# Antibody replacements against an Acinetobacter oxidoreductase

A lone tyrosine was the only aromatic residue in this site, lying on a strand beside a helix rich in charged side chains. The target was an SDR family NAD(P)-dependent oxidoreductase from Acinetobacter baumannii, possibly a single domain of it.

Target: MKKITKQNILITGASSGVGKMLVKELKSVFNIVTISRRVENIIKDNPEVMAYSCDVSNKVELLETLDLINRKVGHCSYIINCAGVLDAGLSSFTNI

Starting antibody Fv: VH: EVKLVESGGGLVQPGGSLSLSCAASGFTFSDYAMTWVRQPPGKALEWLALIYSKSKGYTTEYSASVKGRFTISRDNSQSILYLQMNALRAEDSATYYCTRGRYSPPFLHYWGQGTTLTVSS VL: DIQMTQSPASLSVSVGETVTITCRATKNVNFDVAWYQQKQGRSPQLLVYAADFLKDGVPSRFSGSGSGTQFSLRINSLQSEDFGNYYCQHSYLGPFTFGGGTKLEIK

The predicted pose of the binder on its target:
């Protein structure tokens, strides 16, 4: 029997609303990486989650943050964009 | 190429005030968080203050050692970072470095050559 | 606030030796740790970022490792130009504190 390794999921907009709820509900099943403008409450409430401070509307900041995530975490099987912005940088990350 | 040049250091009496500046070039200044770091003579580096990029509303963070006495600010039209220092104490004597990171969070990829503040009566 | 405890405070070694400097964070900082080298009279320079990524132009005898709360900088086959001060720093959640430093001296 082969042990199942948790898959990686990237959640943007994780500090409030649906994104916050998804982090809470999914952290037992997935290795969660988050991107949001503010991370303090995410870290406080979810110390096991990998949280990055980044505004997804800033292309330079987003691409640099995604590059760091990719290098340290590797492939994310799922991306949930709760930031409310259609984002070309997230599309590029998923199309690899 | 990224260049950071600090200026404004000097000799100040205890209780005095001084403003440091850092001229930045070689990058789109408003896209990056900027950080002040200091080093007292013969001692360790001390992180002091950060001002975030435009995308984070230029919000600020301070170390406990300077909060309430120091104010970090930026002039994005001239690409200048500032540190206003009030109520200076002898322990504020140090070389002050202007820094910029490449990533968010900011690893400090770029450092100026520093400007020296001496607080003495 | 997250504190970084760096050890040893100083180290006296010969050229050609291998050294390891360690840094402990009081809370999880993931891999958001950098290492800096500072030679006497000079500004600090970044060596390693994100725990184990070498900045371009840094010799391959330098390597970083660690995650969570435990981090190390390893210098293989020390060269005469490697003597100086070394600092770790976390960049996880502000304040972004430095370690106390390690002075690396010629024996």
């Amino acid at each position: 029997m082969k042990k199942i390794t948790k898959q990686n999921i990237l959640i943007t907009g994780a500090s409030s609303g649906v994104g916050k709820m998804l982090v809470k509900e999914l952290k037992s099943v997935f290795n969660i990486v988050t991107i949001s403008r503010r991370v303090e409450n995410i870290i406080k409430d979810n110390p096991e989650v990998m949280a990055y401070s980044c505004d997804v509307s800033n292309k330079v900041e987003l691409l640099e943050t995604l590059d760091l995530i990719n290098r340290k975490v590797g492939h994310c099987s799922y991306i949930i964009n709760c930031a409310g912005v259609l984002d070309a940088g997230l599309s590029s990350f998923t199309n690899i | 190429e990224v260049k950071l040049v600090e200026s404004g250091g000097g000799l100040v009496q205890p209780g005095g005030s001084l403003s440091l500046s850092c001229a930045a070039s070689g990058f789109t200044f408003s896209d990056y968080a900027m950080t002040w770091v200091r080093q007292p003579p013969g001692k360790a580096l001390e992180w002091l203050a950060l001002i975030y990029s435009k995308s984070k509303g230029y919000t600020t963070e301070y170390s406990a050692s300077v909060k309430g006495r120091f104010t970090i600010s930026r002039d994005n039209s001239q690409s200048i970072l500032y540190l206003q220092m009030n109520a200076l104490r002898a322990e504020d004597s140090a070389t002050y470095y202007c820094t910029r990171g490449r990533y968010s969070p900011p690893f400090l990829h770029y450092w100026g050559q520093g400007t020296t503040l001496t607080v003495s009566s | 606030d997250i504190q970084m405890t760096q050890s040893p405070a100083s180290l006296s070694v010969s050229v050609g030796e291998t050294v390891t400097i360690t840094c402990r964070a009081t809370k999880n900082v993931n891999f958001d740790v950098a290492w800096y080298q500072q030679k006497q009279g000079r500004s600090p320079q970044l060596l390693v970022y994100a725990a184990d990524f070498l900045k371009d132009g840094v010799p391959s005898r330098f390597s970083g490792s660690g995650s969570g709360t435990q981090f190390s900088l390893r210098i293989n086959s020390l060269q005469s130009e490697d003597f100086g001060n070394y600092y770790c720093q976390h960049s996880y959640l502000g304040p972004f504190t430095f370690g106390g430093g390690t002075k690396l001296e010629i024996k």

All structures and binding changes were computed, not measured. HC and LC mark heavy- and light-chain residues, numbered sequentially along each chain; unprefixed residues belong to the target. Each mutant was made from the best design so far, the template. The starting Fv had no reliable modelled pose.

## HC Tyr32 to Phe, LC Asp52 to His, LC Leu93 to Pro

Under these replacements, the predicted interface became weaker. They touched CDR-H1, CDR-L2 and CDR-L3, but neither design could be placed reliably, so no contacts explained the loss.

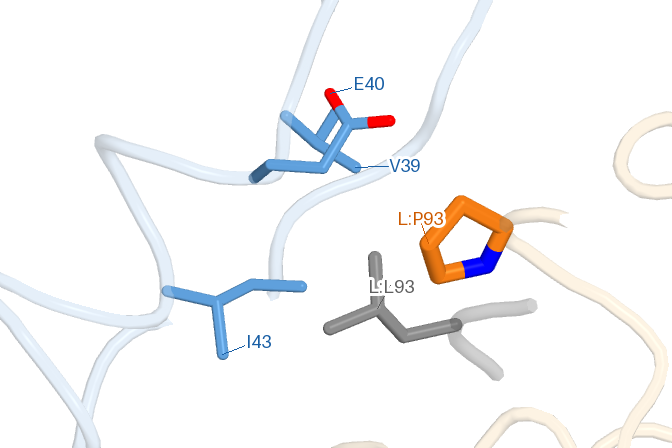
LC Leu93 to Pro (old side chain gray, new orange), with target Val39, Glu40 and Ile43 in blue. Each close-up shows one of several predicted models, with close polar atoms joined by dashes; some don't hold up in repeat predictions, and the text doesn't count them.

## HC Ser55 to Arg, LC Leu93 to Met

The computed binding outlook for this pair was likely negative. CDR-H2 gained charge and CDR-L3 a more flexible side chain, but the pose remained uncertain and the cause unknown.

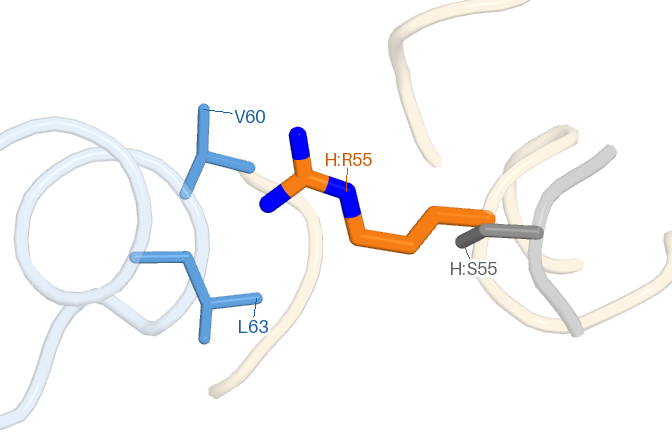
HC Ser55 to Arg near target Val60 and Leu63, with the old binder overlaid on the new pose.

## HC Tyr58 to Glu, HC Pro105 to Arg

Predicted affinity was classed as improved, and this mutant became the template. A credible pose emerged, with HC Arg105 in CDR-H3 lying against Tyr52 and hydrogen-bonding to the Ala51 backbone. HC Glu58 in CDR-H2 made no consistent contact. Removing proline may have freed CDR-H3 to fit the strand, although neither replacement was tested alone.

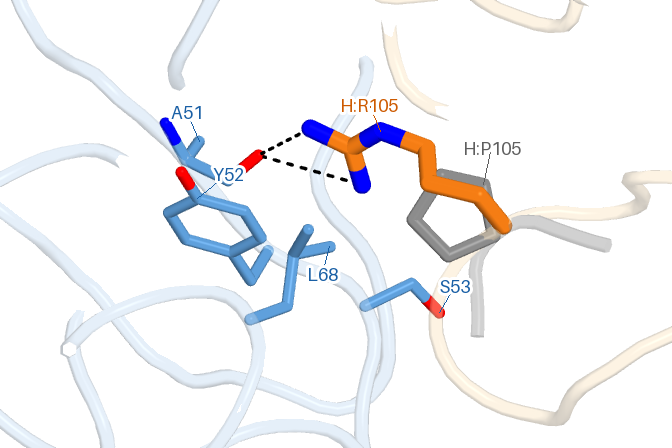
HC Pro105 to Arg, with target Ala51 and Tyr52.

## HC Gly57 to Tyr, LC Ala50 to Val

With these introduced, the modelled verdict for binding was impairment. HC Gly57 had grazed Arg37, and the LC Ala50 backbone had hydrogen-bonded to Lys72. The pose became uncertain, perhaps because one or both positions lacked room for a larger residue.

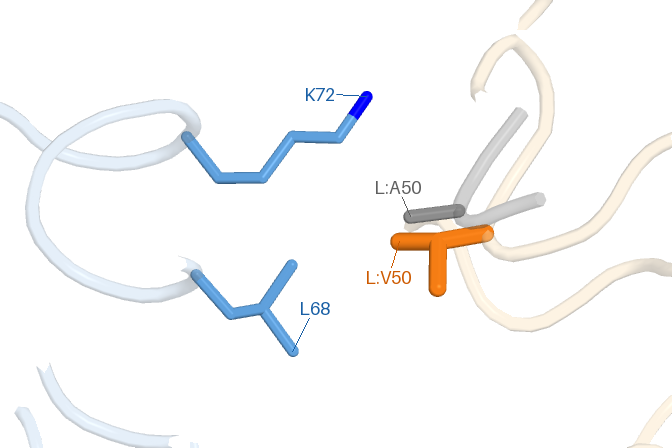
LC Ala50 to Val, with target Leu68 and Lys72.

## HC Lys56 to Thr, HC Arg102 to Gly

Set against the template, this mutant's predicted affinity came out behind. HC Lys56 had hydrogen-bonded to Ser53 and paired with Glu61, while HC Arg102 had formed a salt bridge with Glu64. No dependable pose remained. Removing both positive charges plausibly spoiled the match to the helix's acidic face.

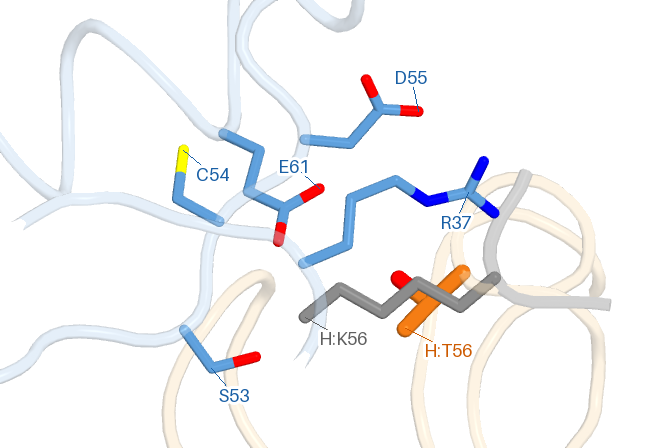
HC Lys56 to Thr, with target Ser53 and Glu61.

## HC Ser55 to Gly, LC Asp52 to Ser

Next to the template, this mutant was predicted to bind worse. HC Ser55 had hydrogen-bonded to Asp55 and, through its backbone, Arg37; LC Asp52 had formed a salt bridge with Lys72. Losing the hydroxyl, the charge or both may explain why the pose became unreliable.

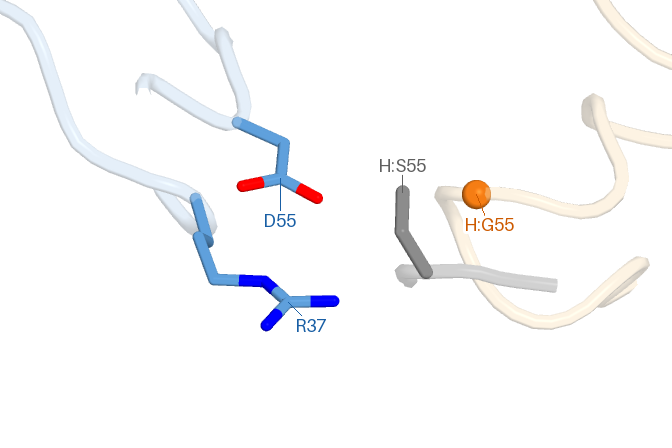
HC Ser55 to Gly, with target Arg37 and Asp55.

## HC Tyr103 to Arg, HC Ser104 to His, HC Arg105 to Gly

Under these CDR-H3 replacements, the modelled interface became far weaker. HC Tyr103 had covered Val60, Glu61 and Glu64, HC Ser104 had touched Thr65, and HC Arg105 had engaged Ala51 and Tyr52. No clear pose survived, suggesting that this stretch anchored the Fv across helix and strand.

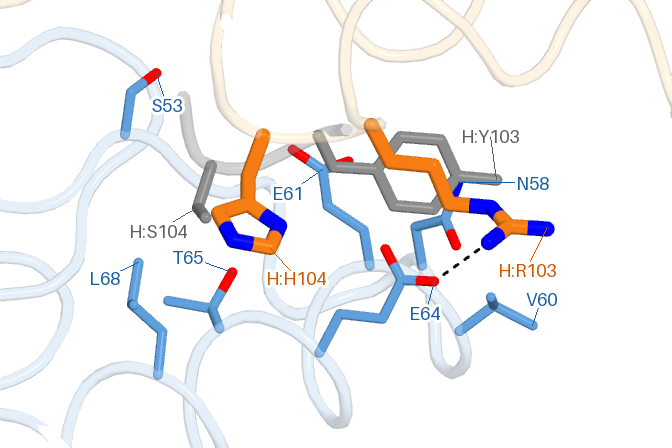
HC Tyr103 to Arg and HC Ser104 to His, with target Val60, Glu61, Glu64 and Thr65.

## LC Phe53 to Leu

The computed binding outlook was likely positive, and the replacement was kept. In CDR-L2, leucine retained the ring's contacts with Arg71 and Lys72 but lost Leu68. Elsewhere, HC Asp31 reached Val60, HC Ser55 exchanged its Arg37 bond for Asn58, and HC Tyr32 bonded to Glu64 as HC Arg102 let go. The gain may have reflected this wider rearrangement.

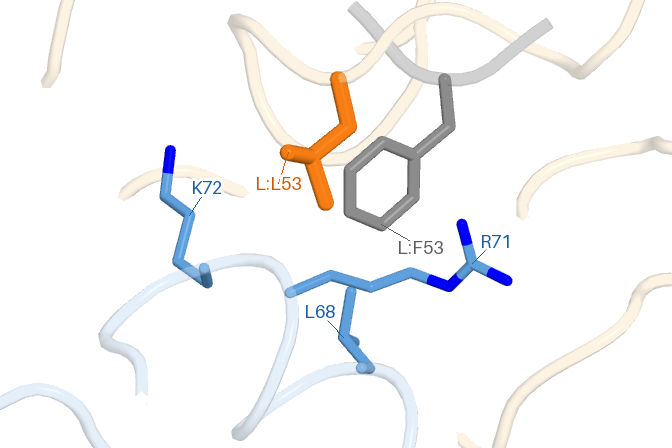
LC Phe53 to Leu, with target Leu68, Arg71 and Lys72.

## LC Asp52 to Trp

Predicted affinity was classed as severely compromised. A bulky neutral ring replaced the carboxylate paired with Lys72, and the Fv could no longer be placed reliably. This suggested that the salt bridge mattered, though crowding could also have contributed.

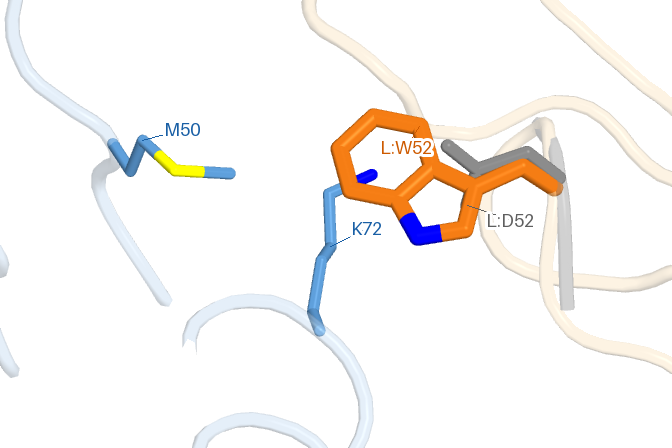
LC Asp52 to Trp, with target Met50 and Lys72.

## HC Lys56 to Met

With methionine introduced, the modelled verdict was improvement, giving a new template. The lysine's salt bridge with Glu61 gave way to packing against Arg37 and Asp55. The pose shifted: HC Ser55 returned to Arg37 and Asp55, HC Asp31 and HC Tyr32 lost their new contacts, and HC Glu61 approached the like-charged Glu40. A long neutral chain probably sat more comfortably beside positive Arg37.

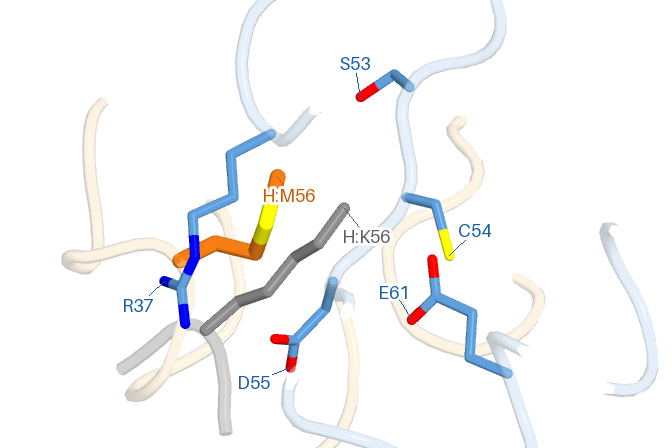
HC Lys56 to Met, with target Arg37, Asp55 and Glu61.

## LC Phe31 to Leu

Predicted affinity came out far behind the template's. The CDR-L1 ring had rested against Tyr52 and Lys72, and without it the pose was uncertain. Leucine preserved hydrophobicity, so the ring's broad, flat surface was probably what counted.

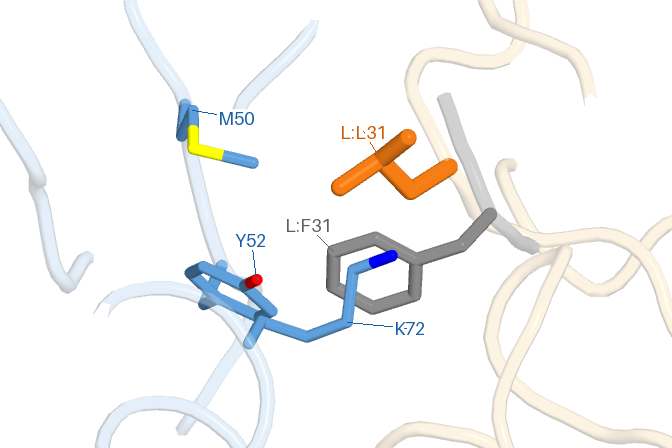
LC Phe31 to Leu, with target Met50, Tyr52 and Lys72.

## HC Gly101 to Asn, LC Ser91 to Thr

This mutant was predicted to bind better than the template and succeeded it. Neither position touched the target consistently before or after, but HC Met56 gained packing with Cys54, and LC Ala50 with Lys72. The benefit was presumably indirect, perhaps through the shape of CDR-H3 or CDR-L3.

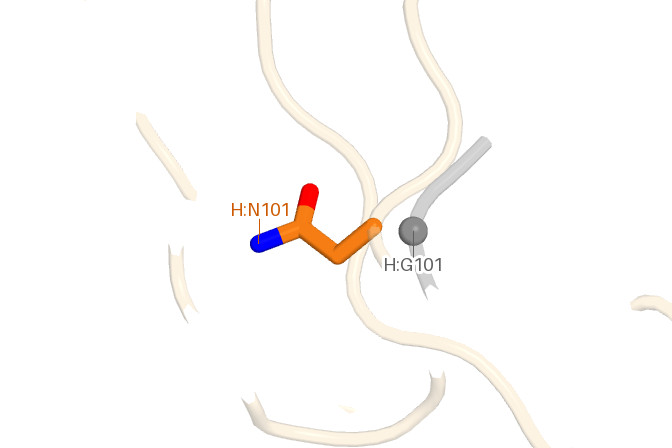
HC Gly101 to Asn, with no target residue near enough to draw.

## HC Arg105 to Leu, LC Leu53 to Phe, LC Tyr92 to Arg

Under these replacements, the predicted interface became stronger, and all were carried forward. LC Arg92 kept the tyrosine's contact with Ile43 and added hydrogen bonds to the Pro47 and Val49 backbone, a natural role for a long donor side chain. HC Leu105 traded the arginine's hydrogen bond, by then to Thr65, for packing against Tyr52. The restored LC Phe53 reached Lys72 as well as Arg71.

Nearby, LC Asn28 and LC Asn30 bonded to the backbone of Pro47 and Glu48, respectively, and LC Asp32 bonded to Tyr52 as LC Phe31 left it. This polar network may have driven the gain, but no replacement could be credited individually.

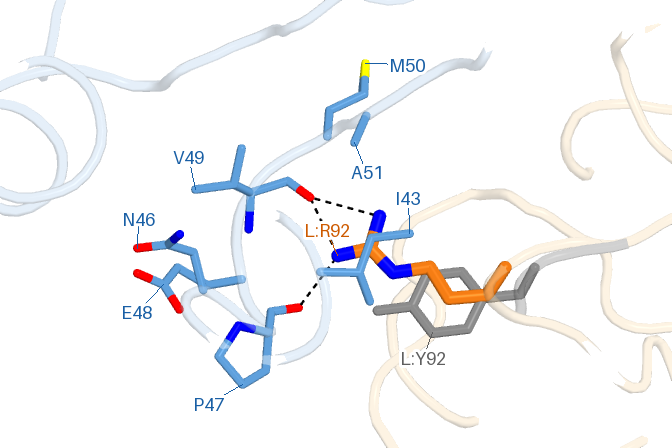
LC Tyr92 to Arg, with target Ile43, Pro47 and Val49.

## HC Tyr103 to Phe, LC Phe53 to Leu

The computed binding outlook was likely neutral, so the template stayed. Both positions kept their partners, suggesting that the hydroxyl of HC Tyr103 was dispensable. New HC contacts with Arg38 accompanied loss of the LC Tyr49 bond to Arg71. Leucine's earlier advantage was not evident in this combination.

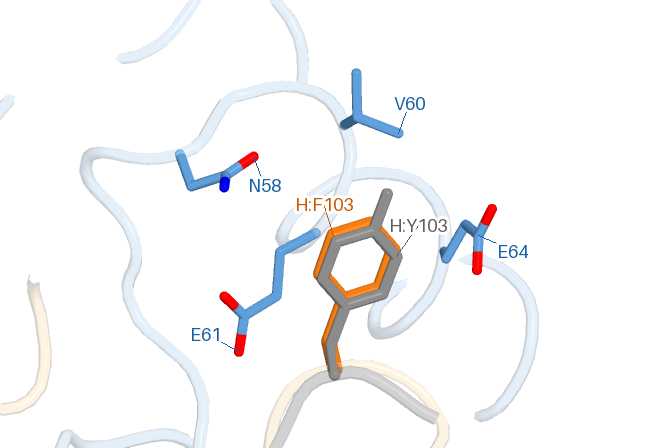
HC Tyr103 to Phe, with target Val60, Glu61 and Glu64.

## HC Ser104 to Arg, LC Phe53 to Asp

Predicted affinity was classed as compromised. HC Arg104 turned serine's hydrogen bond with Glu61 into a salt bridge, and LC Asp53 paired with Arg71 and Lys72, where the ring had lain. However, HC Met56 lost Cys54 and Asp55, and LC Leu93 lost Ile43. The new ion pairs may not have repaid the lost packing and the cost of shedding water.

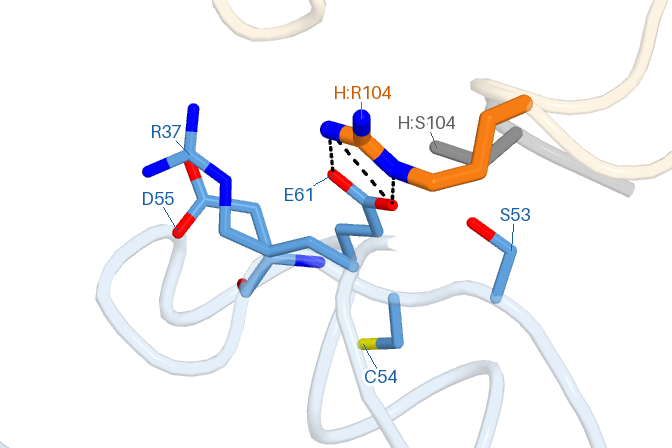
HC Ser104 to Arg, with target Ser53, Cys54, Asp55 and Glu61.

## LC Asp32 to Tyr, LC Ala51 to Gly

With these introduced, the modelled verdict was severe impairment. LC Tyr32 leaned on Tyr52 and bonded to the target's Ala51 backbone, replacing aspartate's bond to Tyr52. LC Gly51 lost alanine's faint contact with Lys72. Hydrogen bonds from LC Asn28, LC Asn30 and LC Tyr49 also disappeared, suggesting that added bulk or flexibility disturbed the light chain's fit.

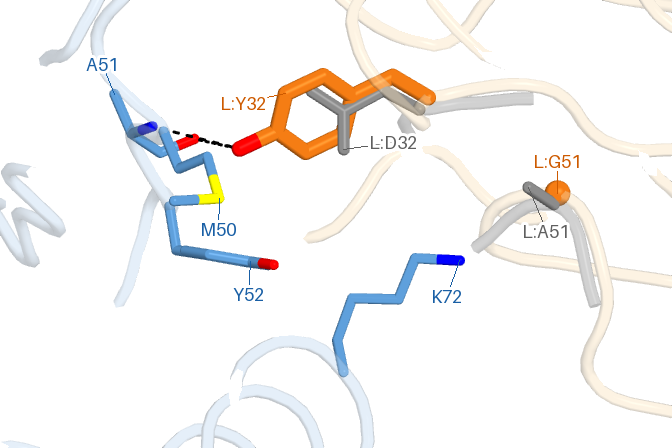
LC Asp32 to Tyr and LC Ala51 to Gly, with target Ala51, Tyr52 and Lys72.

## HC Met56 to Leu

Next to the template, this mutant was predicted to bind about equally well, and it was not adopted. Leucine kept the contacts with Arg37 and Asp55 but missed Cys54, which apparently contributed little.

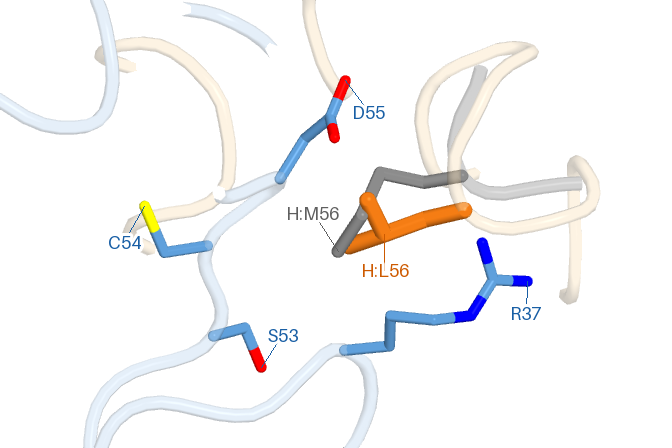
HC Met56 to Leu, with target Arg37, Cys54 and Asp55.

## The replacements carried forward

The best design carried HC Lys56 to Met, HC Tyr58 to Glu, HC Gly101 to Asn, HC Pro105 to Leu, LC Ser91 to Thr and LC Tyr92 to Arg. Its interface was modelled with confidence, and its predicted binding was far better than the starting Fv's.

Final Fv: VH: EVKLVESGGGLVQPGGSLSLSCAASGFTFSDYAMTWVRQPPGKALEWLALIYSKSMGETTEYSASVKGRFTISRDNSQSILYLQMNALRAEDSATYYCTRNRYSLPFLHYWGQGTTLTVSS VL: DIQMTQSPASLSVSVGETVTITCRATKNVNFDVAWYQQKQGRSPQLLVYAADFLKDGVPSRFSGSGSGTQFSLRINSLQSEDFGNYYCQHTRLGPFTFGGGTKLEIK

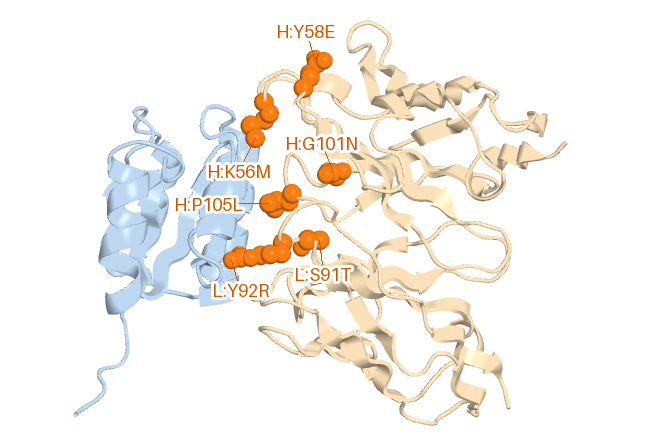
The final complex, with the target pale blue, the binder pale orange and side chains that differ from the start as orange spheres.

## What the predictions favored

At the helix's basic end, the predictions favored a small acid at LC 52 and an aromatic ring at LC 31, both meeting Lys72, with Phe or Leu at LC 53. At its acidic end, they favored an aromatic at HC 103, flanked in the best design by HC Arg102 and HC Ser104.

Around Arg37 and Asp55, they favored Met or Leu at HC 56 beside the hydrogen-bonding HC Ser55. On evidence from combined replacements only, they also favored HC Leu105 and LC Asp32 against Tyr52, and a long donor, LC Arg92, along the Pro47 to Val49 backbone.

The changes to avoid were bulk at LC 52, loss of the LC 31 ring and wholesale replacement of the CDR-H3 tip's ring and its neighbors. Less certainly, the predictions also argued against enlarging LC 32, LC 50 or HC 57, and against adding salt bridges at the expense of packing.